Design review of a minibinder against a low molecular weight phosphotyrosine protein phosphatase

The starting design is an 84-residue minibinder that lays its third and fourth helices against surface loops of the target, a low molecular weight phosphotyrosine protein phosphatase from Dikarya. All structures here are computed, and every effect on binding is a judgement drawn from a model's scoring of the interface, with nothing measured.

Target sequence: MSLKISVLFVCLGNICRSPMAEAVFRDEVQKAGVSDHFDIIDSCGTGAWHVGNLPDPRTVDVLTANGIYTEHLARKLKLTDFKKFDYVFAMDRSNLQNIKRVCPSDAKTQVALFGDYGSTGVSKIVEDPYYGGDDGFQLCYEQLVDFSRNFIQKVVR

Starting design: MDELIDFVVEKLRKKGYPDEILEEFAKLVKEEGGYKDVLALYRVMFKAVVKAFKGFPNRRKDEVAFEMQQYAEEYMRENGIEPV

Structure prediction before any mutation:
């Protein structure tokens, strides 16, 4: 029996960081030729005020510049996610705190900072770029590629 | 919904946010109106946070936005309203 891995990326609003993480991770899984090791790849937010929206245009621009496409619609983290996903990855420590606050005590899900898989010299925190300019989104992209590649190498092997 | 807004504002005041900013926040939310459901209200409240807390560091704006949602959910639980 082959157990496939399901991964959920979580930030505050689910329009900037976590949809980018989802799209980058899916792309890296495909490029690595290991799609058969993964089941659900998704993202959500701890805040609900963007529910139903497409990702921020600046997230879309960075992804498009790198040949990556997404139609993700923002959604809120729900309790059933802890039954569906093997990994629930936070973008920053505030996200991590908020996920852990609602995670059931009997959940088998690994809740962690995605940046825990970061290479030496890459910041573990994917800072919220919402209020800033375009350069924050490019930095997020670079971090997420690094984290994705390292995570894939660790869990597929 | 005005009662929910007043509840949220009072909770934020107890956290120590300045009265002037909270009054601007409440004014912006109440003036916008048109929040037909909880999601619409969250959208209005978030926009009001961005405007009223404009001078705060970005991390603090994110904290206020999340606290606002938590207090709104608290109000709903106490009043038998289903949150999102």

Both helices gather around the target's Trp49. Helix 3 also covers the target's Ala48, His50, Val51 and Tyr130, while helix 4 reaches its Leu12, Thr46, Lys76, Asn98 and Tyr131. Each replacement is made in the binder and compared with the incumbent, the best design so far.

1. Met68→Tyr replaces a helix 4 methionine that rests on the target's Trp49. The change is predicted to be neutral, and Met68 stays. Tyrosine lies against the same tryptophan, apparently with no advantage over the flexible methionine.

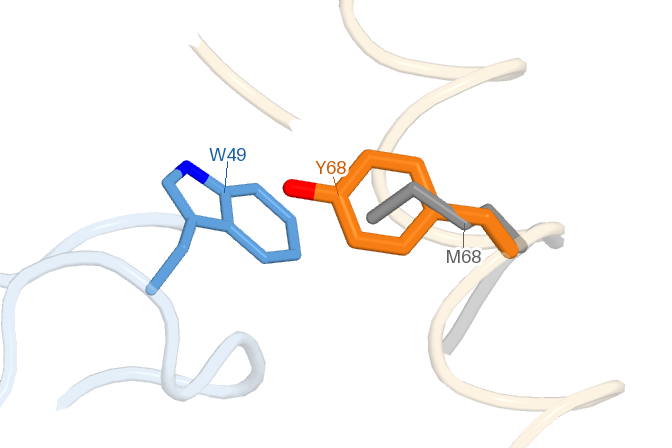
Met68→Tyr beside the target's Trp49, with the old side chain gray, the new one orange and target residues blue. In every panel, a dashed line is a polar contact in that particular model; only those that persist from model to model count as bonds in the text.

2. Tyr42→Arg exchanges a helix 3 ring that covers the target's Ala48 and Trp49. Predicted binding is far weaker. The model cannot place this variant with confidence, so its contacts are unknown, but a flexible, charged chain is probably a poor substitute on this nonpolar patch.

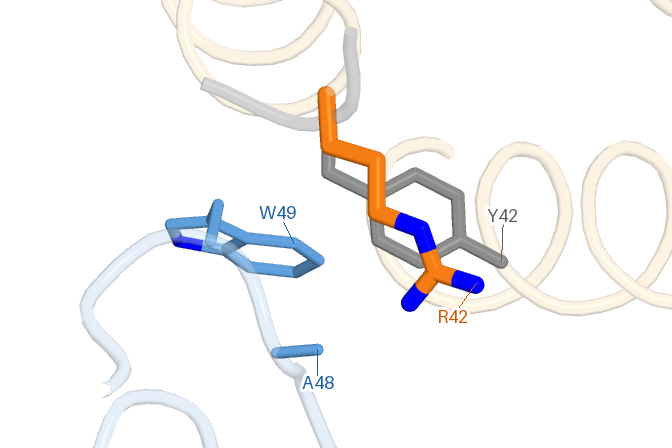
Tyr42→Arg with the target's Ala48 and Trp49.

3. Phe66→Tyr adds a hydroxyl to the helix 4 ring lying against the target's Leu12, Thr46 and Asn98. The variant is superior by the score and becomes the incumbent. Its ring keeps the same neighbours. The hydroxyl may suit these partly polar surroundings, though no new hydrogen bond appears.

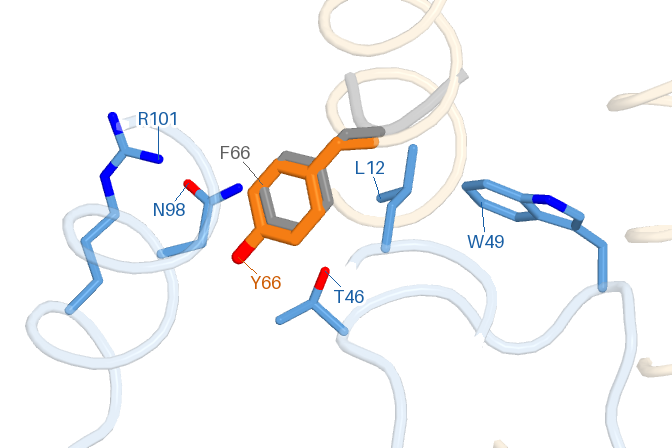
Phe66→Tyr among the target's Leu12, Thr46, Trp49, Asn98 and Arg101.

4. Val49→Met lengthens a helix 3 residue that has no consistent contact with the target. The replacement is predicted to be beneficial and is carried forward. Methionine only grazes the target's Tyr131, but its surroundings shift. The binder's Met45 settles on the target's Trp49, while the binder's Arg43 leaves that ring and hydrogen-bonds to the target's Asn53. The binder's Gln69 also loses a hydrogen bond to the target's Thr46 backbone, and its Asp62 nears the target's like-charged Asp92. The benefit may come indirectly from this reseating.

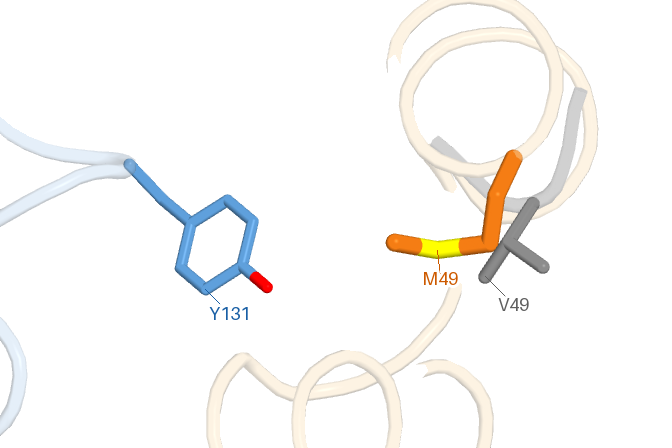
Val49→Met near the target's Tyr131.

5. Phe46→Ser shrinks the helix 3 residue that spans the target's Trp49, His50 and Tyr130. The variant is predicted to bind much more weakly. Serine reaches only Trp49, and the binder's Asp62 stops packing against the target's Tyr131. Removing the ring probably leaves this aromatic cluster poorly filled.

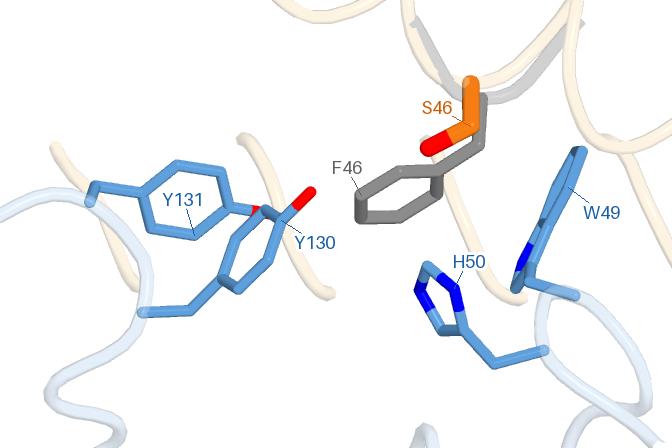
Phe46→Ser with the target's Trp49, His50, Tyr130 and Tyr131.

6. Glu73→Asp shortens the helix 4 acid that forms a salt bridge with the target's Lys76. Predicted binding is stronger, making this the new incumbent. The salt bridge persists, while the binder's Ala65 no longer packs on the target's Trp49. A shorter chain may hold the charge pair with less freedom, but the contacts do not establish why it helps.

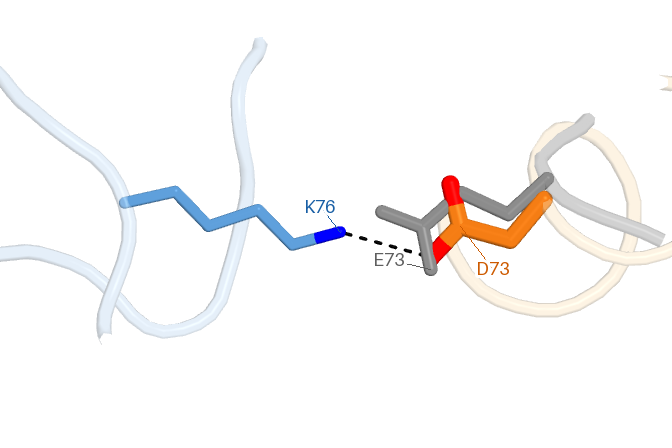
Glu73→Asp opposite the target's Lys76.

7. Met68→Phe puts a ring in place of the methionine touching the target's Trp49. The result is far inferior by the score. Phenylalanine still meets Trp49, and the binder's Arg43 and Ala65 move onto it, but Met45 comes off. Hydrogen bonds from the binder's Arg43 and Asp62 to the target's Asn53 and Tyr131, respectively, are lost. Since tyrosine was tolerated in the starting design, ring size alone is no explanation; the missing hydroxyl or the intervening replacements may matter.

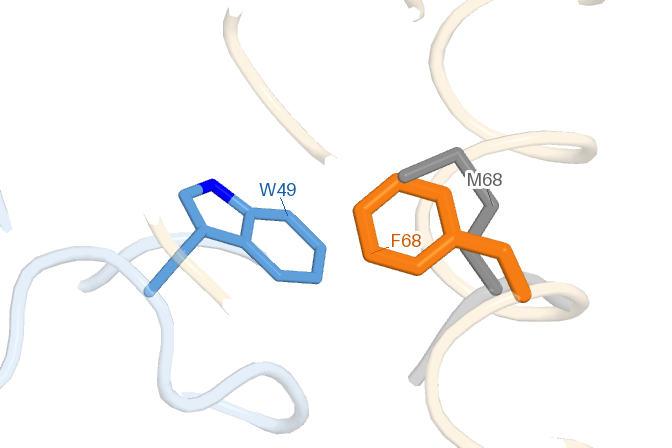
Met68→Phe beside the target's Trp49.

8. Gln69→Asp alters a helix 4 residue that touches the target's Gly47, Ala48, Trp49 and Lys76 and hydrogen-bonds to the Ala48 backbone. Predicted binding is essentially unchanged, so Gln69 remains. Aspartate keeps the hydrogen bond and forms a salt bridge with Lys76, but packs less widely, and these effects may cancel.

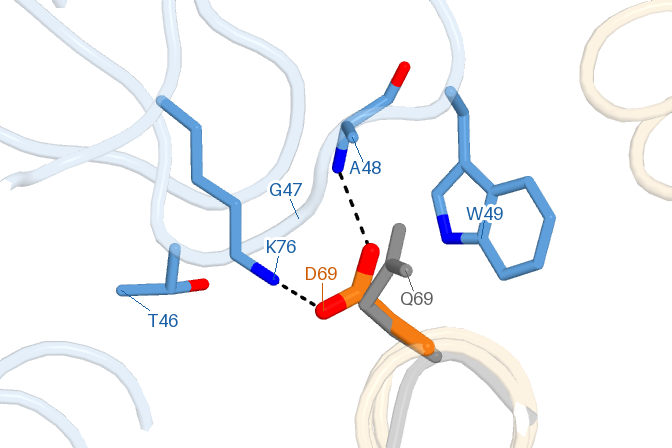
Gln69→Asp with the target's Thr46, Gly47, Ala48, Trp49 and Lys76.

9. Phe46→Asp places an acid where the ring meets the target's Trp49, His50 and Tyr130. This is predicted to be deleterious. Aspartate keeps those neighbours and hydrogen-bonds to Tyr130, and the binder's Met49 reaches the target's Trp49, but the binder's Asp62 loses its packing on the target's Tyr131. The new bond probably cannot repay the loss of nonpolar surface and the partial burial of a charge.

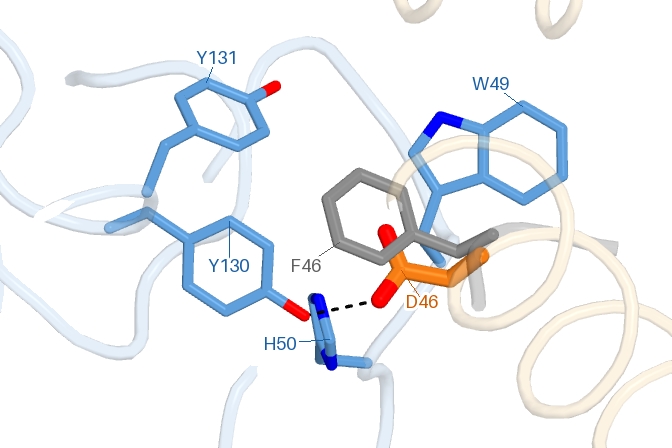
Phe46→Asp with the target's Trp49, His50, Tyr130 and Tyr131.

10. Tyr42→Leu substitutes an aliphatic side chain for the ring on the target's Ala48 and Trp49. The variant is predicted to bind far more weakly. Leucine touches both, yet the binder's Met45 slips off Trp49. Taken with the arginine result, this suggests that the site needs tyrosine's broad, flat shape and that hydrophobicity is not enough.

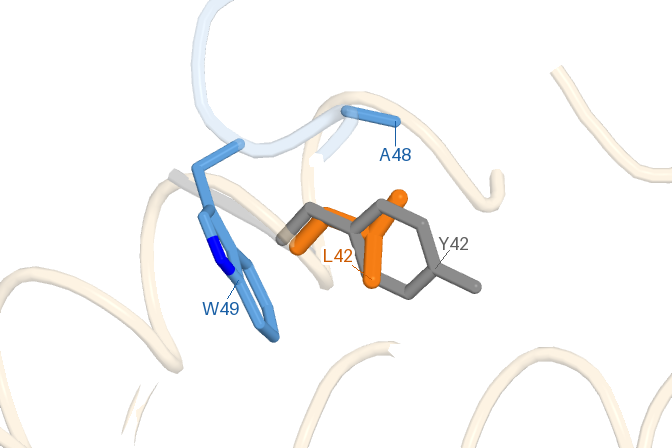
Tyr42→Leu against the target's Ala48 and Trp49.

11. Val84→Trp enlarges the binder's last residue, which sits in a loop touching the target's Ala48. Predicted binding is weaker. Tryptophan lies instead against the target's Val51 and Lys76, with a backbone hydrogen bond to the latter. The binder's Arg43 and Ala65 shift onto the target's Trp49, while its Arg43, Met45 and Asp62 lose contacts with the target's Asn53, Trp49 and Tyr131, respectively. Bulk at this edge seems to disturb the central fit.

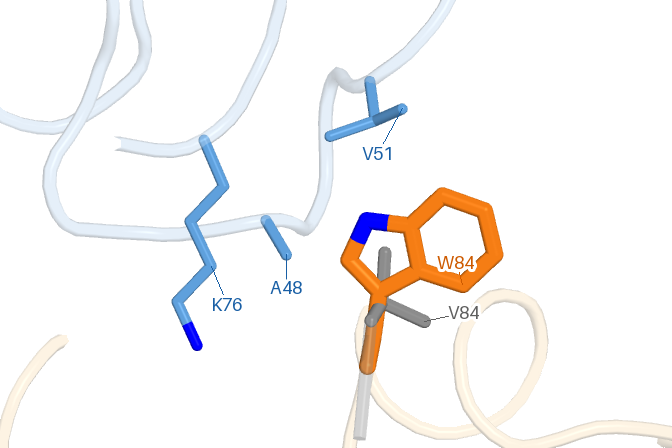
Val84→Trp with the target's Ala48, Val51 and Lys76.

12. Gln69→Tyr swaps out the amide that lies along the target's Gly47, Ala48, Trp49 and Lys76 and bonds to the Ala48 backbone. The change is predicted to be strongly deleterious. Tyrosine keeps these neighbours but loses the hydrogen bond, and the binder's Asp73 loses its salt bridge to Lys76. The ring probably crowds that charge pair apart.

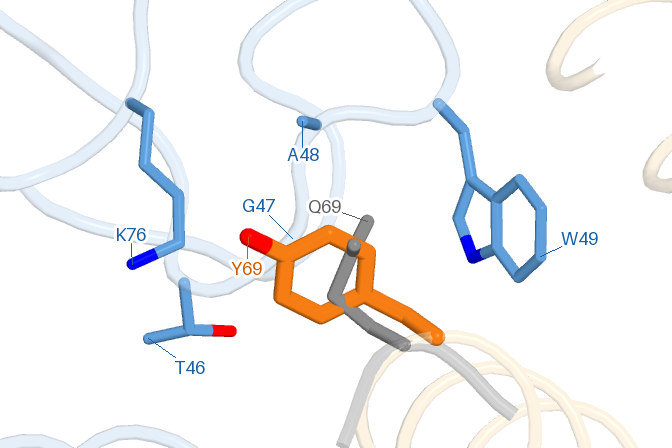
Gln69→Tyr with the target's Thr46, Gly47, Ala48, Trp49 and Lys76.

13. Asn58→Leu makes a helix 4 residue that touches the target's Tyr131 nonpolar. The variant is markedly inferior by the score. Leucine still meets Tyr131, but the binder's Asp62 loses both its packing and its hydrogen bond there. Asparagine may help hold the tyrosine where Asp62 can reach it.

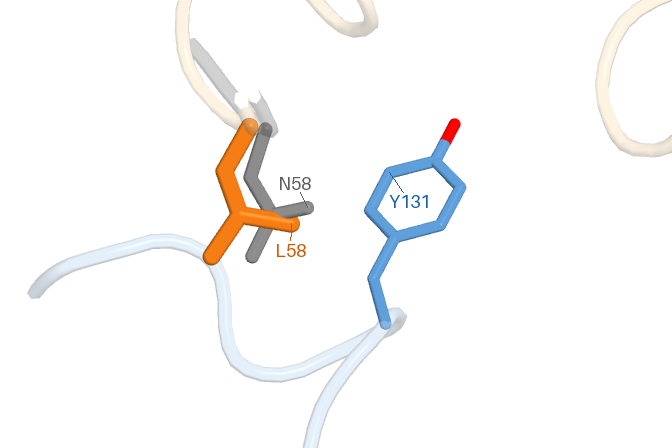
Asn58→Leu beside the target's Tyr131.

14. Phe46→His sets a smaller, polar ring at the position contacting the target's Trp49, His50 and Tyr130. Predicted binding is much weaker. Histidine hydrogen-bonds to Trp49 and touches Tyr130 but misses His50, and the binder's Arg43, Met45, Asp62 and Ala65 rearrange as they do with Val84→Trp. Like serine and aspartate, it appears to lack the broad nonpolar face this site favors.

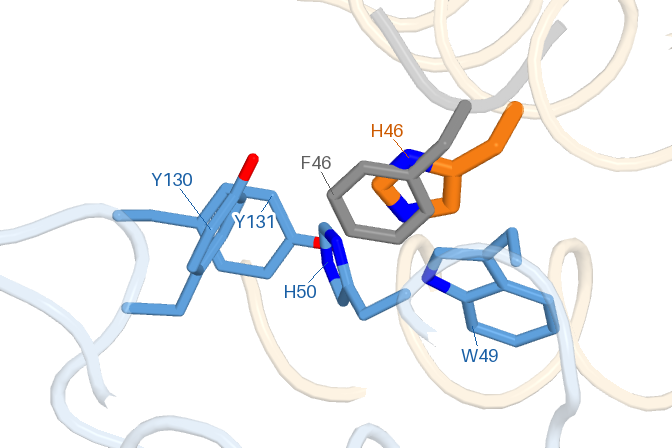
Phe46→His with the target's Trp49, His50, Tyr130 and Tyr131.

15. Ala65→Gln extends a small helix 4 residue whose backbone hydrogen-bonds to the target's Trp49. This variant is predicted to bind more weakly. Glutamine keeps that bond and packs on the target's Leu12 and Trp49, but the binder's Asp62 loses its hold on the target's Tyr131. The longer chain probably intrudes on the space that this pairing needs.

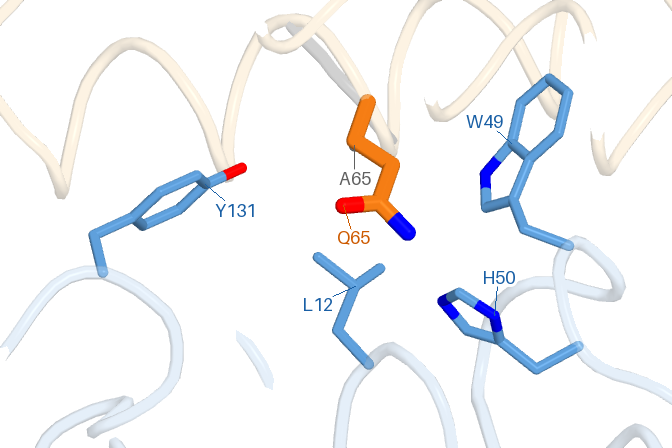
Ala65→Gln among the target's Leu12, Trp49, His50 and Tyr131.

16. Tyr66→Trp enlarges the ring that now rests on the target's Thr46 and Asn98. The two designs are about level by the score, and Tyr66 is retained. Tryptophan touches the same residues, suggesting that there is room for a larger ring but little more to gain.

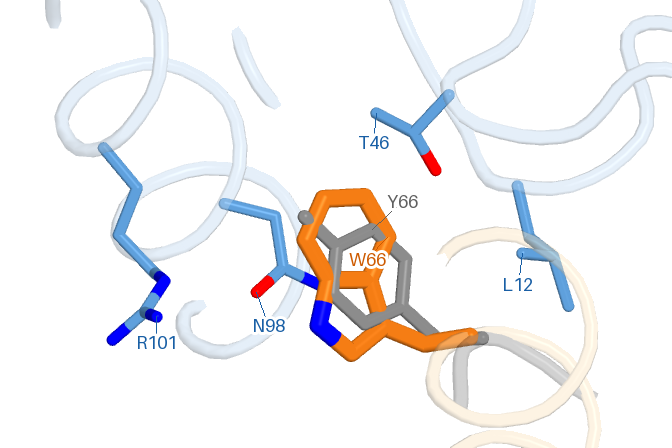
Tyr66→Trp with the target's Leu12, Thr46, Asn98 and Arg101.

17. Gln69→Gly removes the side chain that contacts the target's Gly47, Ala48, Trp49 and Lys76. The replacement is predicted to be neutral and is not adopted. Glycine merely brushes Trp49, so glutamine's packing and hydrogen bond look dispensable. This supports crowding as the reason for tyrosine's penalty.

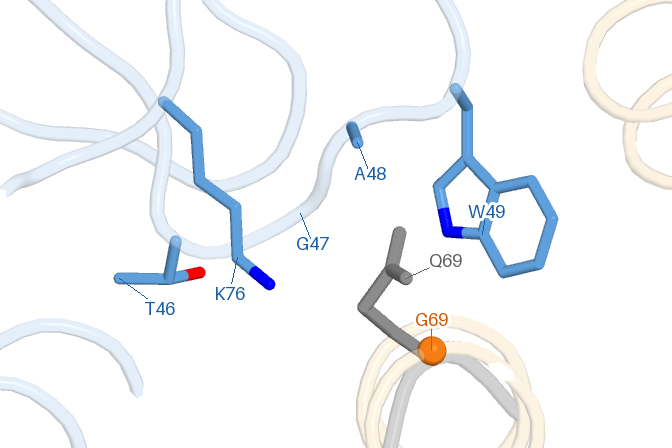
Gln69→Gly with the target's Thr46, Gly47, Ala48, Trp49 and Lys76.

The best design overall carries Val49→Met + Phe66→Tyr + Glu73→Asp. It is far superior to the starting design by the score, and its interface is modelled with confidence.

Final design: MDELIDFVVEKLRKKGYPDEILEEFAKLVKEEGGYKDVLALYRVMFKAMVKAFKGFPNRRKDEVAYEMQQYADEYMRENGIEPV

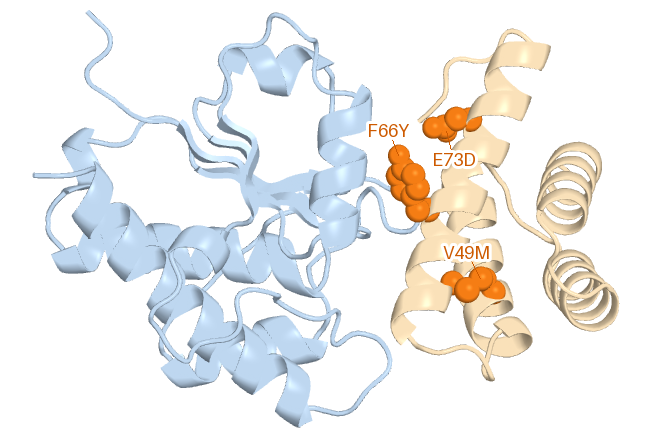
The final complex, with the target pale blue, the binder pale orange and side chains that differ from the start shown as orange spheres.

The predictions favor a binder that encloses the target's Trp49 and its neighbours with large aromatic rings, Tyr42 and Phe46, supported by methionines at 45 and 68. Every replacement tried at 42 or 46 lowers predicted binding, even those that add a hydrogen bond. Methionine is preferred to valine at binder position 49, probably for its effect on nearby packing.

On helix 4, the predictions favor tyrosine or tryptophan at 66 against the target's Thr46 and Asn98, and aspartate at 73 facing its Lys76. The polar Asn58 and small Ala65 appear to preserve the hold of the binder's Asp62 on the target's Tyr131, which loosens in many of the inferior variants. Position 69 tolerates glutamine, aspartate or glycine. The modelled results argue against bulky rings at 69 and 84, phenylalanine at 68, and any added contact that comes at the expense of the Tyr131 pairing or the Lys76 salt bridge.